# Fitting a minibinder to a Xanthomonadaceae phage-related protein

How does a small protein grip a surface made mostly of strands and loops? This site on a phage-related protein from Xanthomonadaceae mixes greasy side chains with charged groups and exposed backbone. Covering the greasy parts is generally favorable, but any polar group that loses its water needs a new partner.

The target sequence is: MSEILLFTVEEIFKLSGRPGPVLVPGILNKPSLPSIRIGTPIFIVTPSGDRIDTQIAGVEMINYGRMPLPDSPSAPIGLPSSLSKDQIPIGSKVYLTSTGGDRAGA

The starting binder, 77 residues long, is: DPELDSVSDEALEEARRFLTRVYRRPLIVRTERSRRLLKRYILAGGIRPVESVEAAYEGMRNGSPEADRIIEELYAQ

Structure prediction before any mutation:
Amino acid sequence: MSEILLFTVEEIFKLSGRPGPVLVPGILNKPSLPSIRIGTPIFIVTPSGDRIDTQIAGVEMINYGRMPLPDSPSAPIGLPSSLSKDQIPIGSKVYLTSTGGDRAGA
Amino acid sequence: DPELDSVSDEALEEARRFLTRVYRRPLIVRTERSRRLLKRYILAGGIRPVESVEAAYEGMRNGSPEADRIIEELYAQ
Repeated sequence: MSEILLFTVEEIFKLSGRPGPVLVPGILNKPSLPSIRIGTPIFIVTPSGDRIDTQIAGVEMINYGRMPLPDSPSAPIGLPSSLSKDQIPIGSKVYLTSTGGDRAGA
Repeated sequence: DPELDSVSDEALEEARRFLTRVYRRPLIVRTERSRRLLKRYILAGGIRPVESVEAAYEGMRNGSPEADRIIEELYAQ
């Protein structure tokens, strides 16, 4: 299965009102990526090699105002309430699911 | 103010750390005034859930005017 790396987890947050942990930096706006939204299947590989299959439960919008945008803006993603911050170490890699030879496409 | 009191100290600190990370700039909220401003930023939807990555990118450029003023003031301190 071909694997599309979305990002590597640098920090995890428990923001009020969200179902589960929020992962930073999140998904970069790349033209090669398919549409990504709540419900999109993903998997996470921890630094120890453990695999966690899940789905996007939230996407965060950040209001920058006149603050400088970072060079590579990203959209932080939230995980379902079944996952906790303690299960996702910093350095975990987040991948898009279902990218093999039978891939449905964009 | 009961609306501001709905934002717990723990939630406020978590939001501060989150914003420090995403803005790549330390956010200092050591005074009661700055704490109230950050609470208002949160309540004004400065960080809010959306349905898709595309919607998140749209919101980065077209955010709330109130949230815009608040975050700029917080970082000007």

Every structure here is a prediction, and every verdict on binding is computed from those models, not measured. Each round makes one or two substitutions in the parent sequence, meaning the best design so far, and compares the variant with it.

## 1. D68L

What happens when D68L puts a hydrophobic residue in binder helix 5? Predicted binding stays about the same. Asp68 hydrogen-bonds to target Asn63 and the backbone of Gly65, whereas leucine simply rests against both. Those polar bonds appear replaceable, and the parent sequence stays.

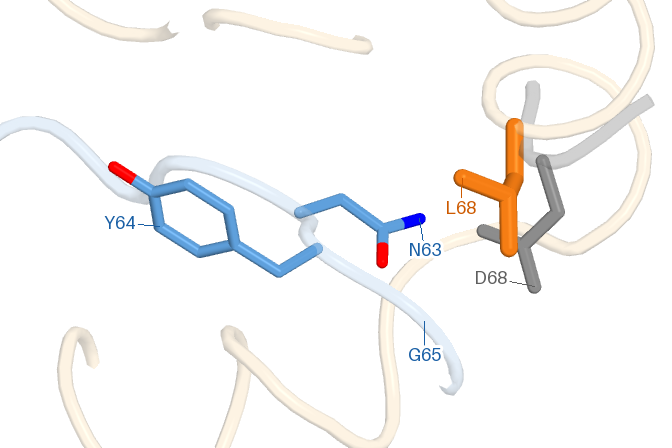
D68L is shown beside target Asn63, Tyr64 and Gly65, with the old side chain gray, the new one orange and target residues blue. These views use one predicted model apiece and draw its polar contacts as dashes; a bond that most other predictions lack is treated as absent in the text.

## 2. R48M

Does R48M, which removes a charge from the binder's strand, make a difference? It is predicted to leave binding essentially unchanged. Either residue lies against target Met61 and shares a backbone hydrogen bond with it, and neither interaction requires a charge.

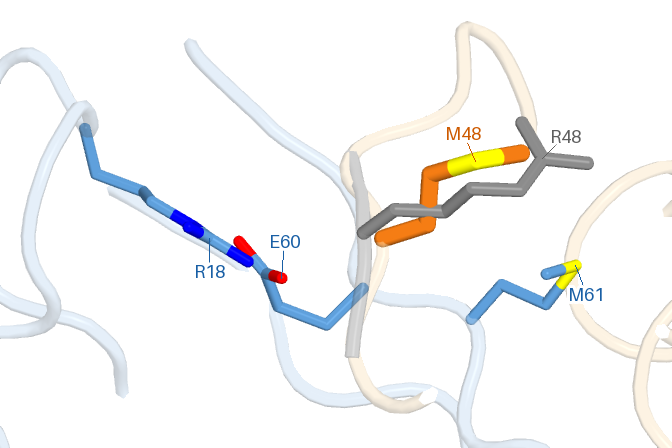
R48M is shown with target Arg18, Glu60 and Met61.

## 3. G46W

How does a binder loop respond to G46W? Modelled binding hardly moves. Glycine's backbone bond to target Asn63 disappears, along with hydrogen bonds from binder Tyr41 and Ile47, while tryptophan settles against target Leu15 and Arg18. The new packing may offset the lost bonds.

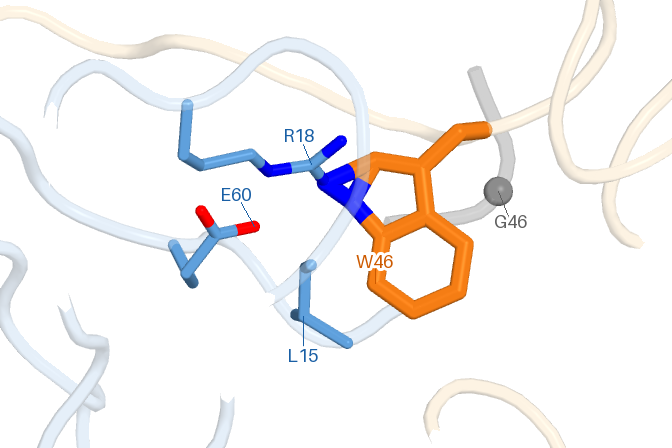
G46W appears near target Leu15, Arg18 and Glu60, with the old binder laid onto the new pose.

## 4. F18M

What does F18M do in binder helix 2? This substitution is predicted to improve binding, and it enters the parent sequence. Methionine keeps the ring's contacts with target Phe13, Leu15, Val24 and Pro76, trading Ile62 for Glu60. Elsewhere, binder Tyr23 reaches target Pro68 and Pro70, although binder Glu14 loses its hold. A flexible side chain may let the helix settle differently in this particular sequence.

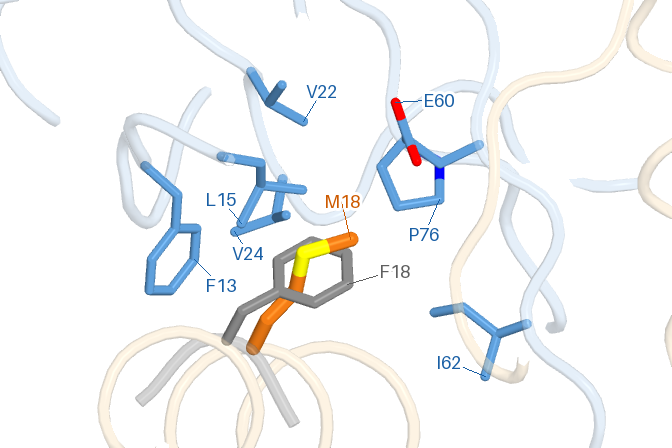
F18M is shown among target Phe13, Leu15, Val24, Glu60, Ile62 and Pro76.

## 5. R48K+E54D

What comes of R48K+E54D, which preserves both charges? The prediction shows no appreciable change in binding. Lys48 holds target Met61 just as arginine does, again suggesting that the strand relies on its backbone. In helix 4, binder Glu54 only grazes the target, and aspartate makes no lasting contact.

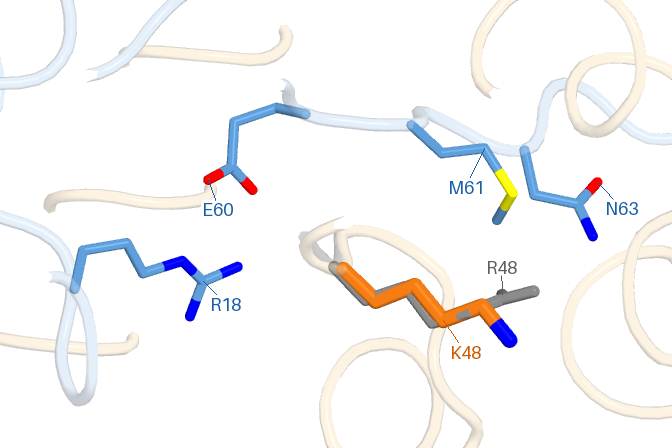
R48K is shown beside target Arg18, Glu60, Met61 and Asn63.

## 6. M60R+R61F

How does M60R+R61F fare in binder helix 4? The pair is predicted to impair binding. Met60 nestles against target Tyr64, Leu69 and Pro73, but arginine keeps only the Tyr64 packing and loses the backbone bond to that residue. Phe61 also gives up Arg61's contact with target Leu69. A charge probably suits this nonpolar niche poorly, though either substitution could be responsible.

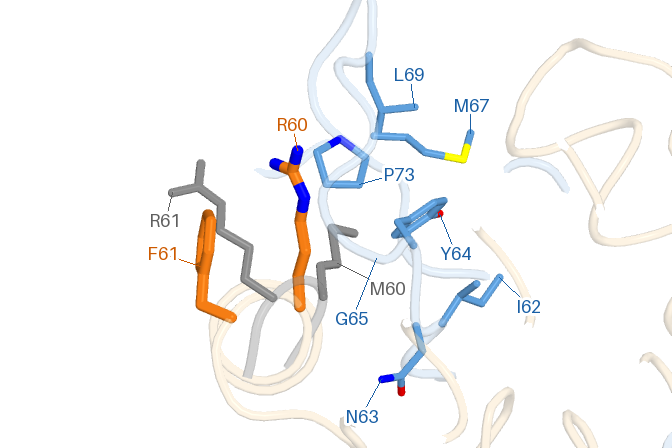
M60R+R61F is shown with target Tyr64, Met67, Leu69 and Pro73.

## 7. R61D+G63S

What follows from R61D+G63S, in helix 4 and the next loop? Binding is expected to suffer. Binder Ser63 gains packing with target Met61 and a hydrogen bond to Asn63, but the short Asp61 no longer reaches target Leu69, and binder Met60 loses it too. That loss may outweigh the gains, although the two effects are not separated.

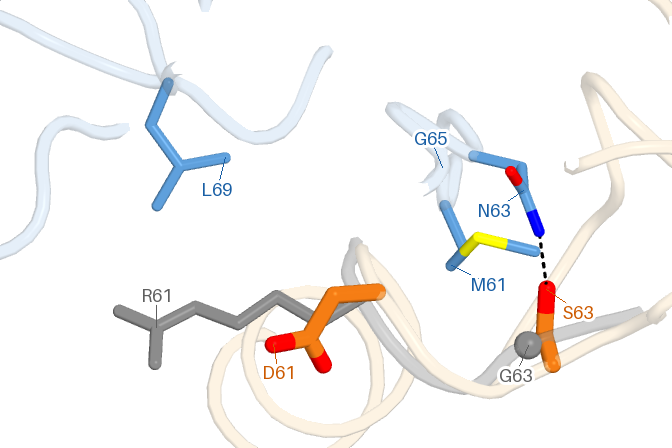
R61D+G63S is shown near target Met61, Asn63, Gly65 and Leu69.

## 8. Y23M

Does Y23M, at the end of binder helix 2, shift the balance? Predicted binding holds level. Tyrosine touches target Tyr64 and the loop from Met67 to Pro70, hydrogen-bonding to the Pro68 backbone. Methionine touches only Tyr64. Binder Arg25 picks up target Met67, which may partly compensate.

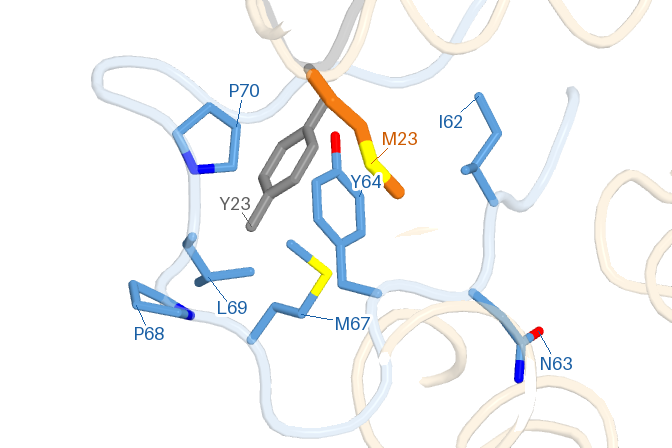
Y23M is shown against target Tyr64 and the loop from Met67 to Pro70.

## 9. R17H+A56I

What is the effect of R17H+A56I, in helices 2 and 4? Together they are predicted to impair binding. His17 stays against target Phe13 but loses arginine's salt bridge to Glu11. Ile56 extends alanine's contact with target Met61 to Val59 and Ala75, while neighboring binder Tyr57 loses its bonds to the backbone of target Ile27, Leu28 and Asn29. Either the missing charge or crowding by isoleucine could be the cause.

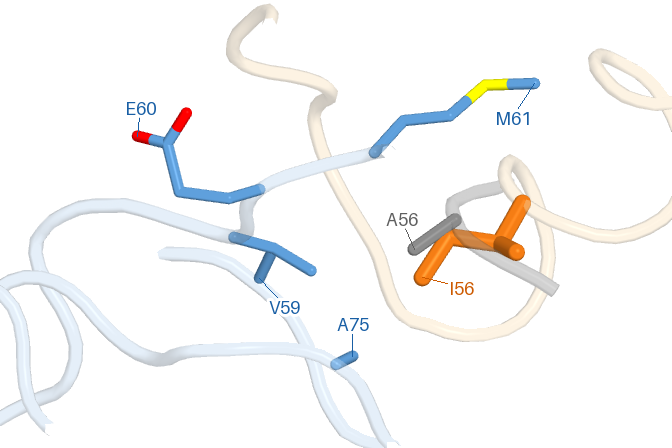
A56I is shown with target Val59, Glu60, Met61 and Ala75.

## 10. R21F+Y23M

Where does R21F+Y23M, both in helix 2, leave the design? Its computed binding is comparable to that of the parent sequence. Binder position 21 exchanges a salt bridge with target Glu11 for packing against Glu11 and Phe13, and Met23 again meets only target Tyr64. Since Y23M alone is neutral, the exchange looks roughly even.

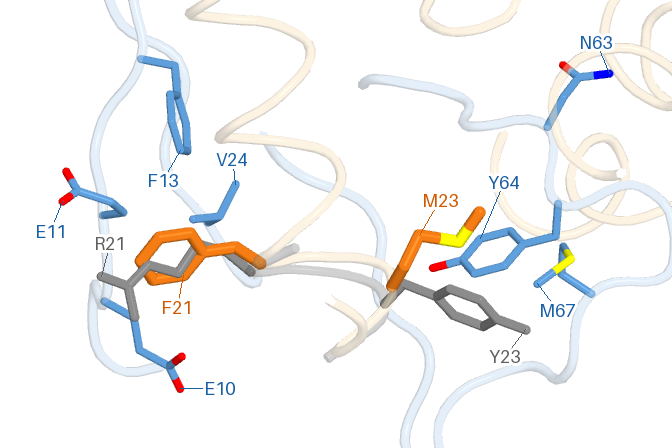
R21F+Y23M is shown near target Glu11, Phe13, Tyr64 and Met67.

## 11. M18S+S52H

How about M18S+S52H, in helix 2 and a loop? This pair is predicted to impair binding severely. Ser18 touches only target Ile62, abandoning methionine's contacts with Phe13, Leu15, Val24 and Pro76, and binder Val22 loses its hydrophobic packing nearby. His52 lies against target Arg37 as serine does. A small polar residue facing the greasy patch is therefore the likelier cause, though it is not tested alone.

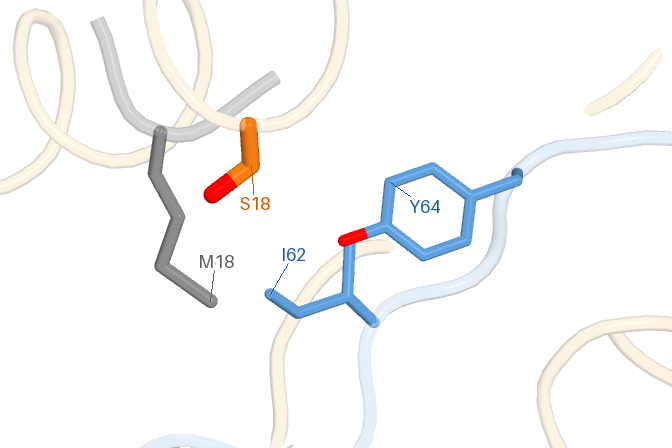
M18S appears with target Ile62 and Tyr64, with the old binder superimposed on the new pose.

## 12. E51H+G59M

What does E51H+G59M bring to that loop and helix 4? The models predict impaired binding. His51 keeps the backbone bond to target Ile38 but forfeits glutamate's salt bridge with Arg37. Met59 presses on target Met61, which glycine only brushes. The lost charge pair or the added bulk might be responsible.

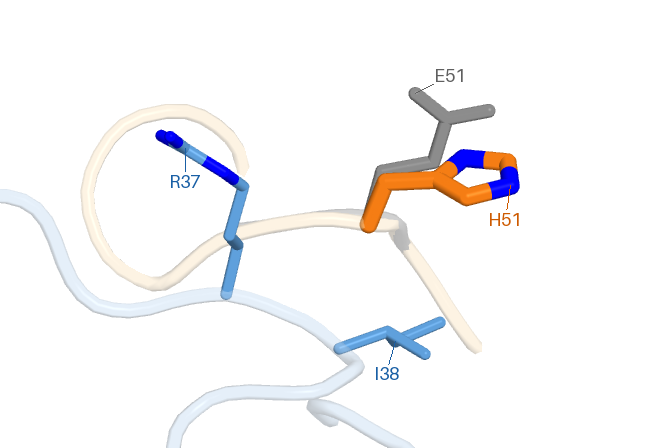
E51H is shown beside target Arg37 and Ile38.

## 13. M18F+Y57K

How does M18F+Y57K, in helices 2 and 4, compare? It is predicted to impair binding. Phe18 covers much the same patch as methionine. Lys57 still touches target Asn29 but loses tyrosine's packing with Ser74 and its bonds to the backbone of Ile27, Leu28 and Asn29. That loss plausibly matters, but the pair also reverses round 4, so both may contribute.

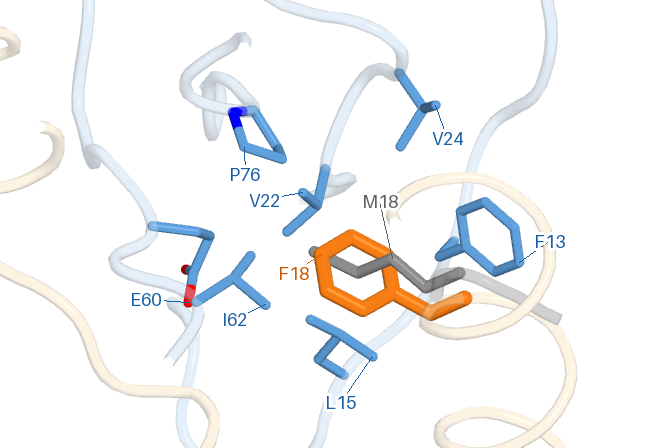
M18F is shown among target Phe13, Leu15, Val24, Ile62 and Pro76.

## 14. R17H+R61H

What if R17H+R61H replaces two helical arginines? Binding is predicted to remain much as it is. His17 again loses the bridge to target Glu11, while His61 keeps contact with target Leu69 and bonds to the Gly65 backbone. This makes A56I the stronger suspect in round 9 and suggests that binder position 61 can do without a full charge.

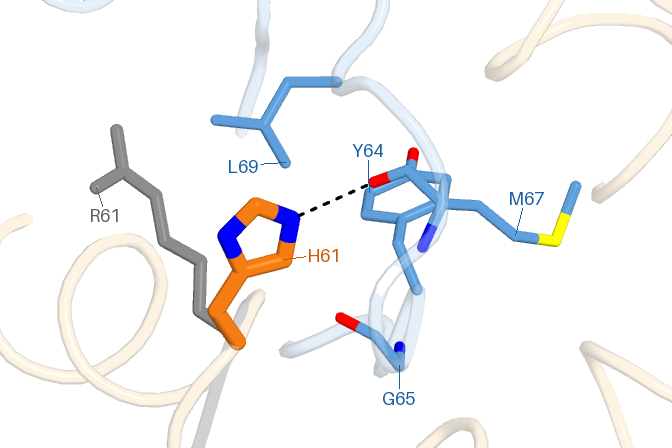
R61H is shown with target Tyr64, Gly65, Met67 and Leu69.

## 15. V53Q+A67N

Do the amides of V53Q+A67N, in helices 4 and 5, alter anything? Their predicted effect on binding is negligible. Gln53 keeps valine's contact with target Ile27 and its backbone bond to Ile36, but loses the Ile36 packing. Asn67 adds a hydrogen bond to target Asn63 as binder Ser64 loses one, so the changes may cancel.

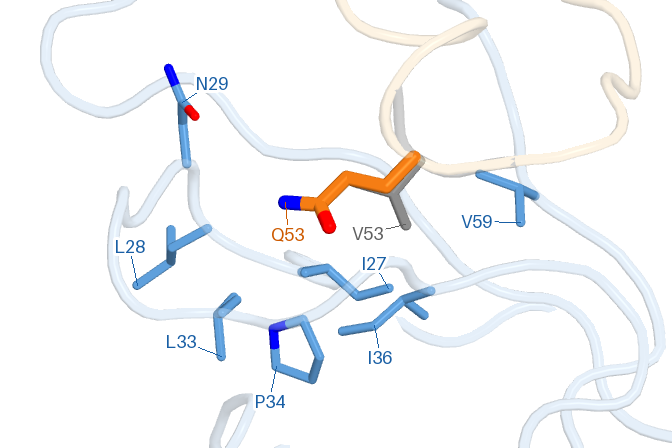
V53Q is shown near target Ile27, Pro34, Ile36 and Val59.

## 16. R61I+S64T

What results from R61I+S64T, in helix 4 and the following loop? These substitutions are predicted to impair binding. Thr64 preserves serine's backbone bond to target Asn63, but Ile61 loses target Leu69 and finds no steady partner. As in rounds 6 and 7, a poorer result accompanies that loss, though always with a second substitution present.

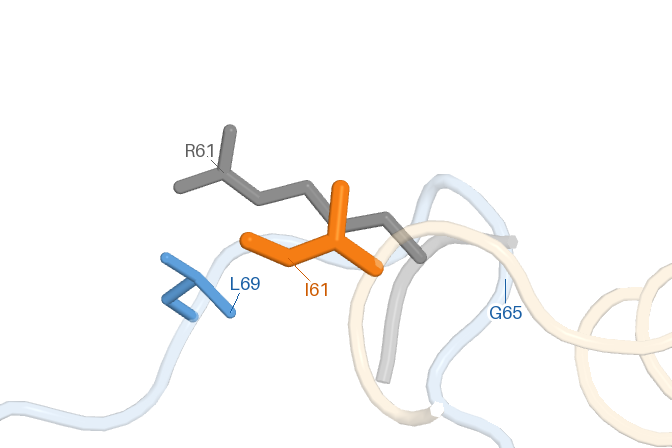
R61I is shown with target Gly65 and Leu69.

## 17. Y23M+D68A

How does Y23M+D68A, in helices 2 and 5, turn out? The pair is predicted to improve binding, and both join the parent sequence. Met23 retains only target Tyr64, while Ala68 gives up aspartate's bond to target Asn63 and scarcely reaches Gly65. Because Y23M alone is neutral, D68A appears to make the difference, at least alongside Met23. Sparing a carboxylate from partial burial might help, but leucine brings no gain in round 1, and the contacts offer no clear explanation.

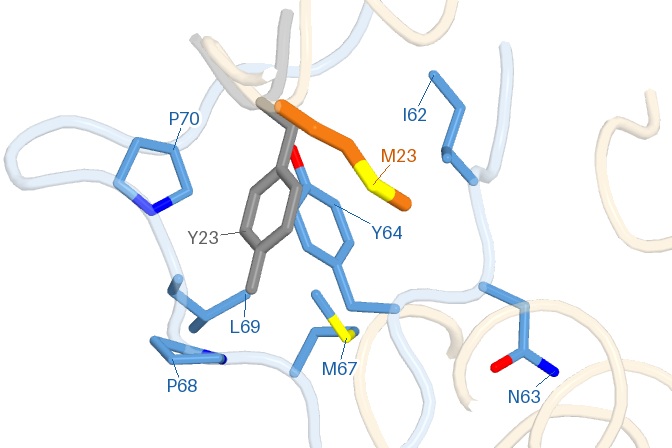
Y23M is shown beside target Tyr64, Met67, Pro68, Leu69 and Pro70.

## 18. M18F+V53P

What does M18F+V53P do in helix 2 and at the start of helix 4? It is predicted to improve binding, and both substitutions are kept. Phe18 adds target Pro76 to the patch that methionine covers in this parent sequence. Pro53 maintains valine's packing with target Ile27 and Ile36, although the backbone bond to Ile36 goes, as does binder Glu51's bridge to target Arg37. Proline may steady the first turn of the helix, but neither substitution is isolated here. Set against round 4, the result suggests that the preference at position 18 could depend on context.

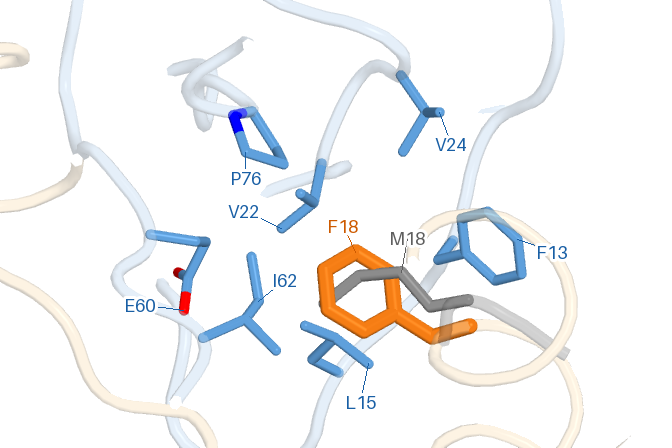
M18F is shown facing target Phe13, Leu15, Val24, Ile62 and Pro76.

## What this target asks of a binder

The best design overall comes from round 18. It differs from the start by Y23M+V53P+D68A and is predicted to bind far better, with a confidently modelled interface.

Its sequence is: DPELDSVSDEALEEARRFLTRVMRRPLIVRTERSRRLLKRYILAGGIRPVESPEAAYEGMRNGSPEAARIIEELYAQ

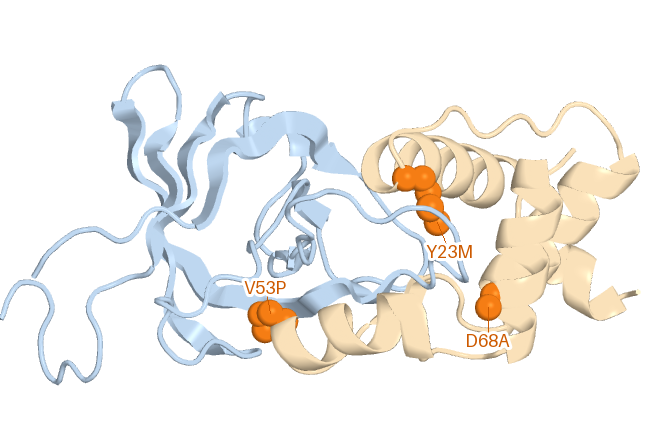
The whole final complex is shown with the target pale blue, the binder pale orange and the side chains that differ from the start as orange spheres.

The predictions favor a large hydrophobic residue, phenylalanine or methionine, at binder position 18, covering target Phe13, Leu15 and Val24 with binder Val22 alongside. They also favor preserving the backbone pairing of binder positions 48 and 50 with target Met61 and Val59, where arginine, lysine and methionine all serve at 48.

Along binder helix 4, the favored pattern is a compact nonpolar residue at 53, proline in the best design, and small residues at 56 and 59. Binder Tyr57 bonds to the target's loop backbone, Met60 packs against target Tyr64, and arginine or histidine at 61 reaches target Leu69. These preferences are inferred from paired substitutions and remain tentative. Alanine is favored at binder position 68 when methionine occupies 23.

The models argue against a small polar residue at binder position 18, charges at 57 or 60, extra bulk at 56 or 59, and side chains at 61 that let go of the target. They give little reason to add contacts for their own sake, since a design can shed hydrogen bonds and still gain in predicted binding.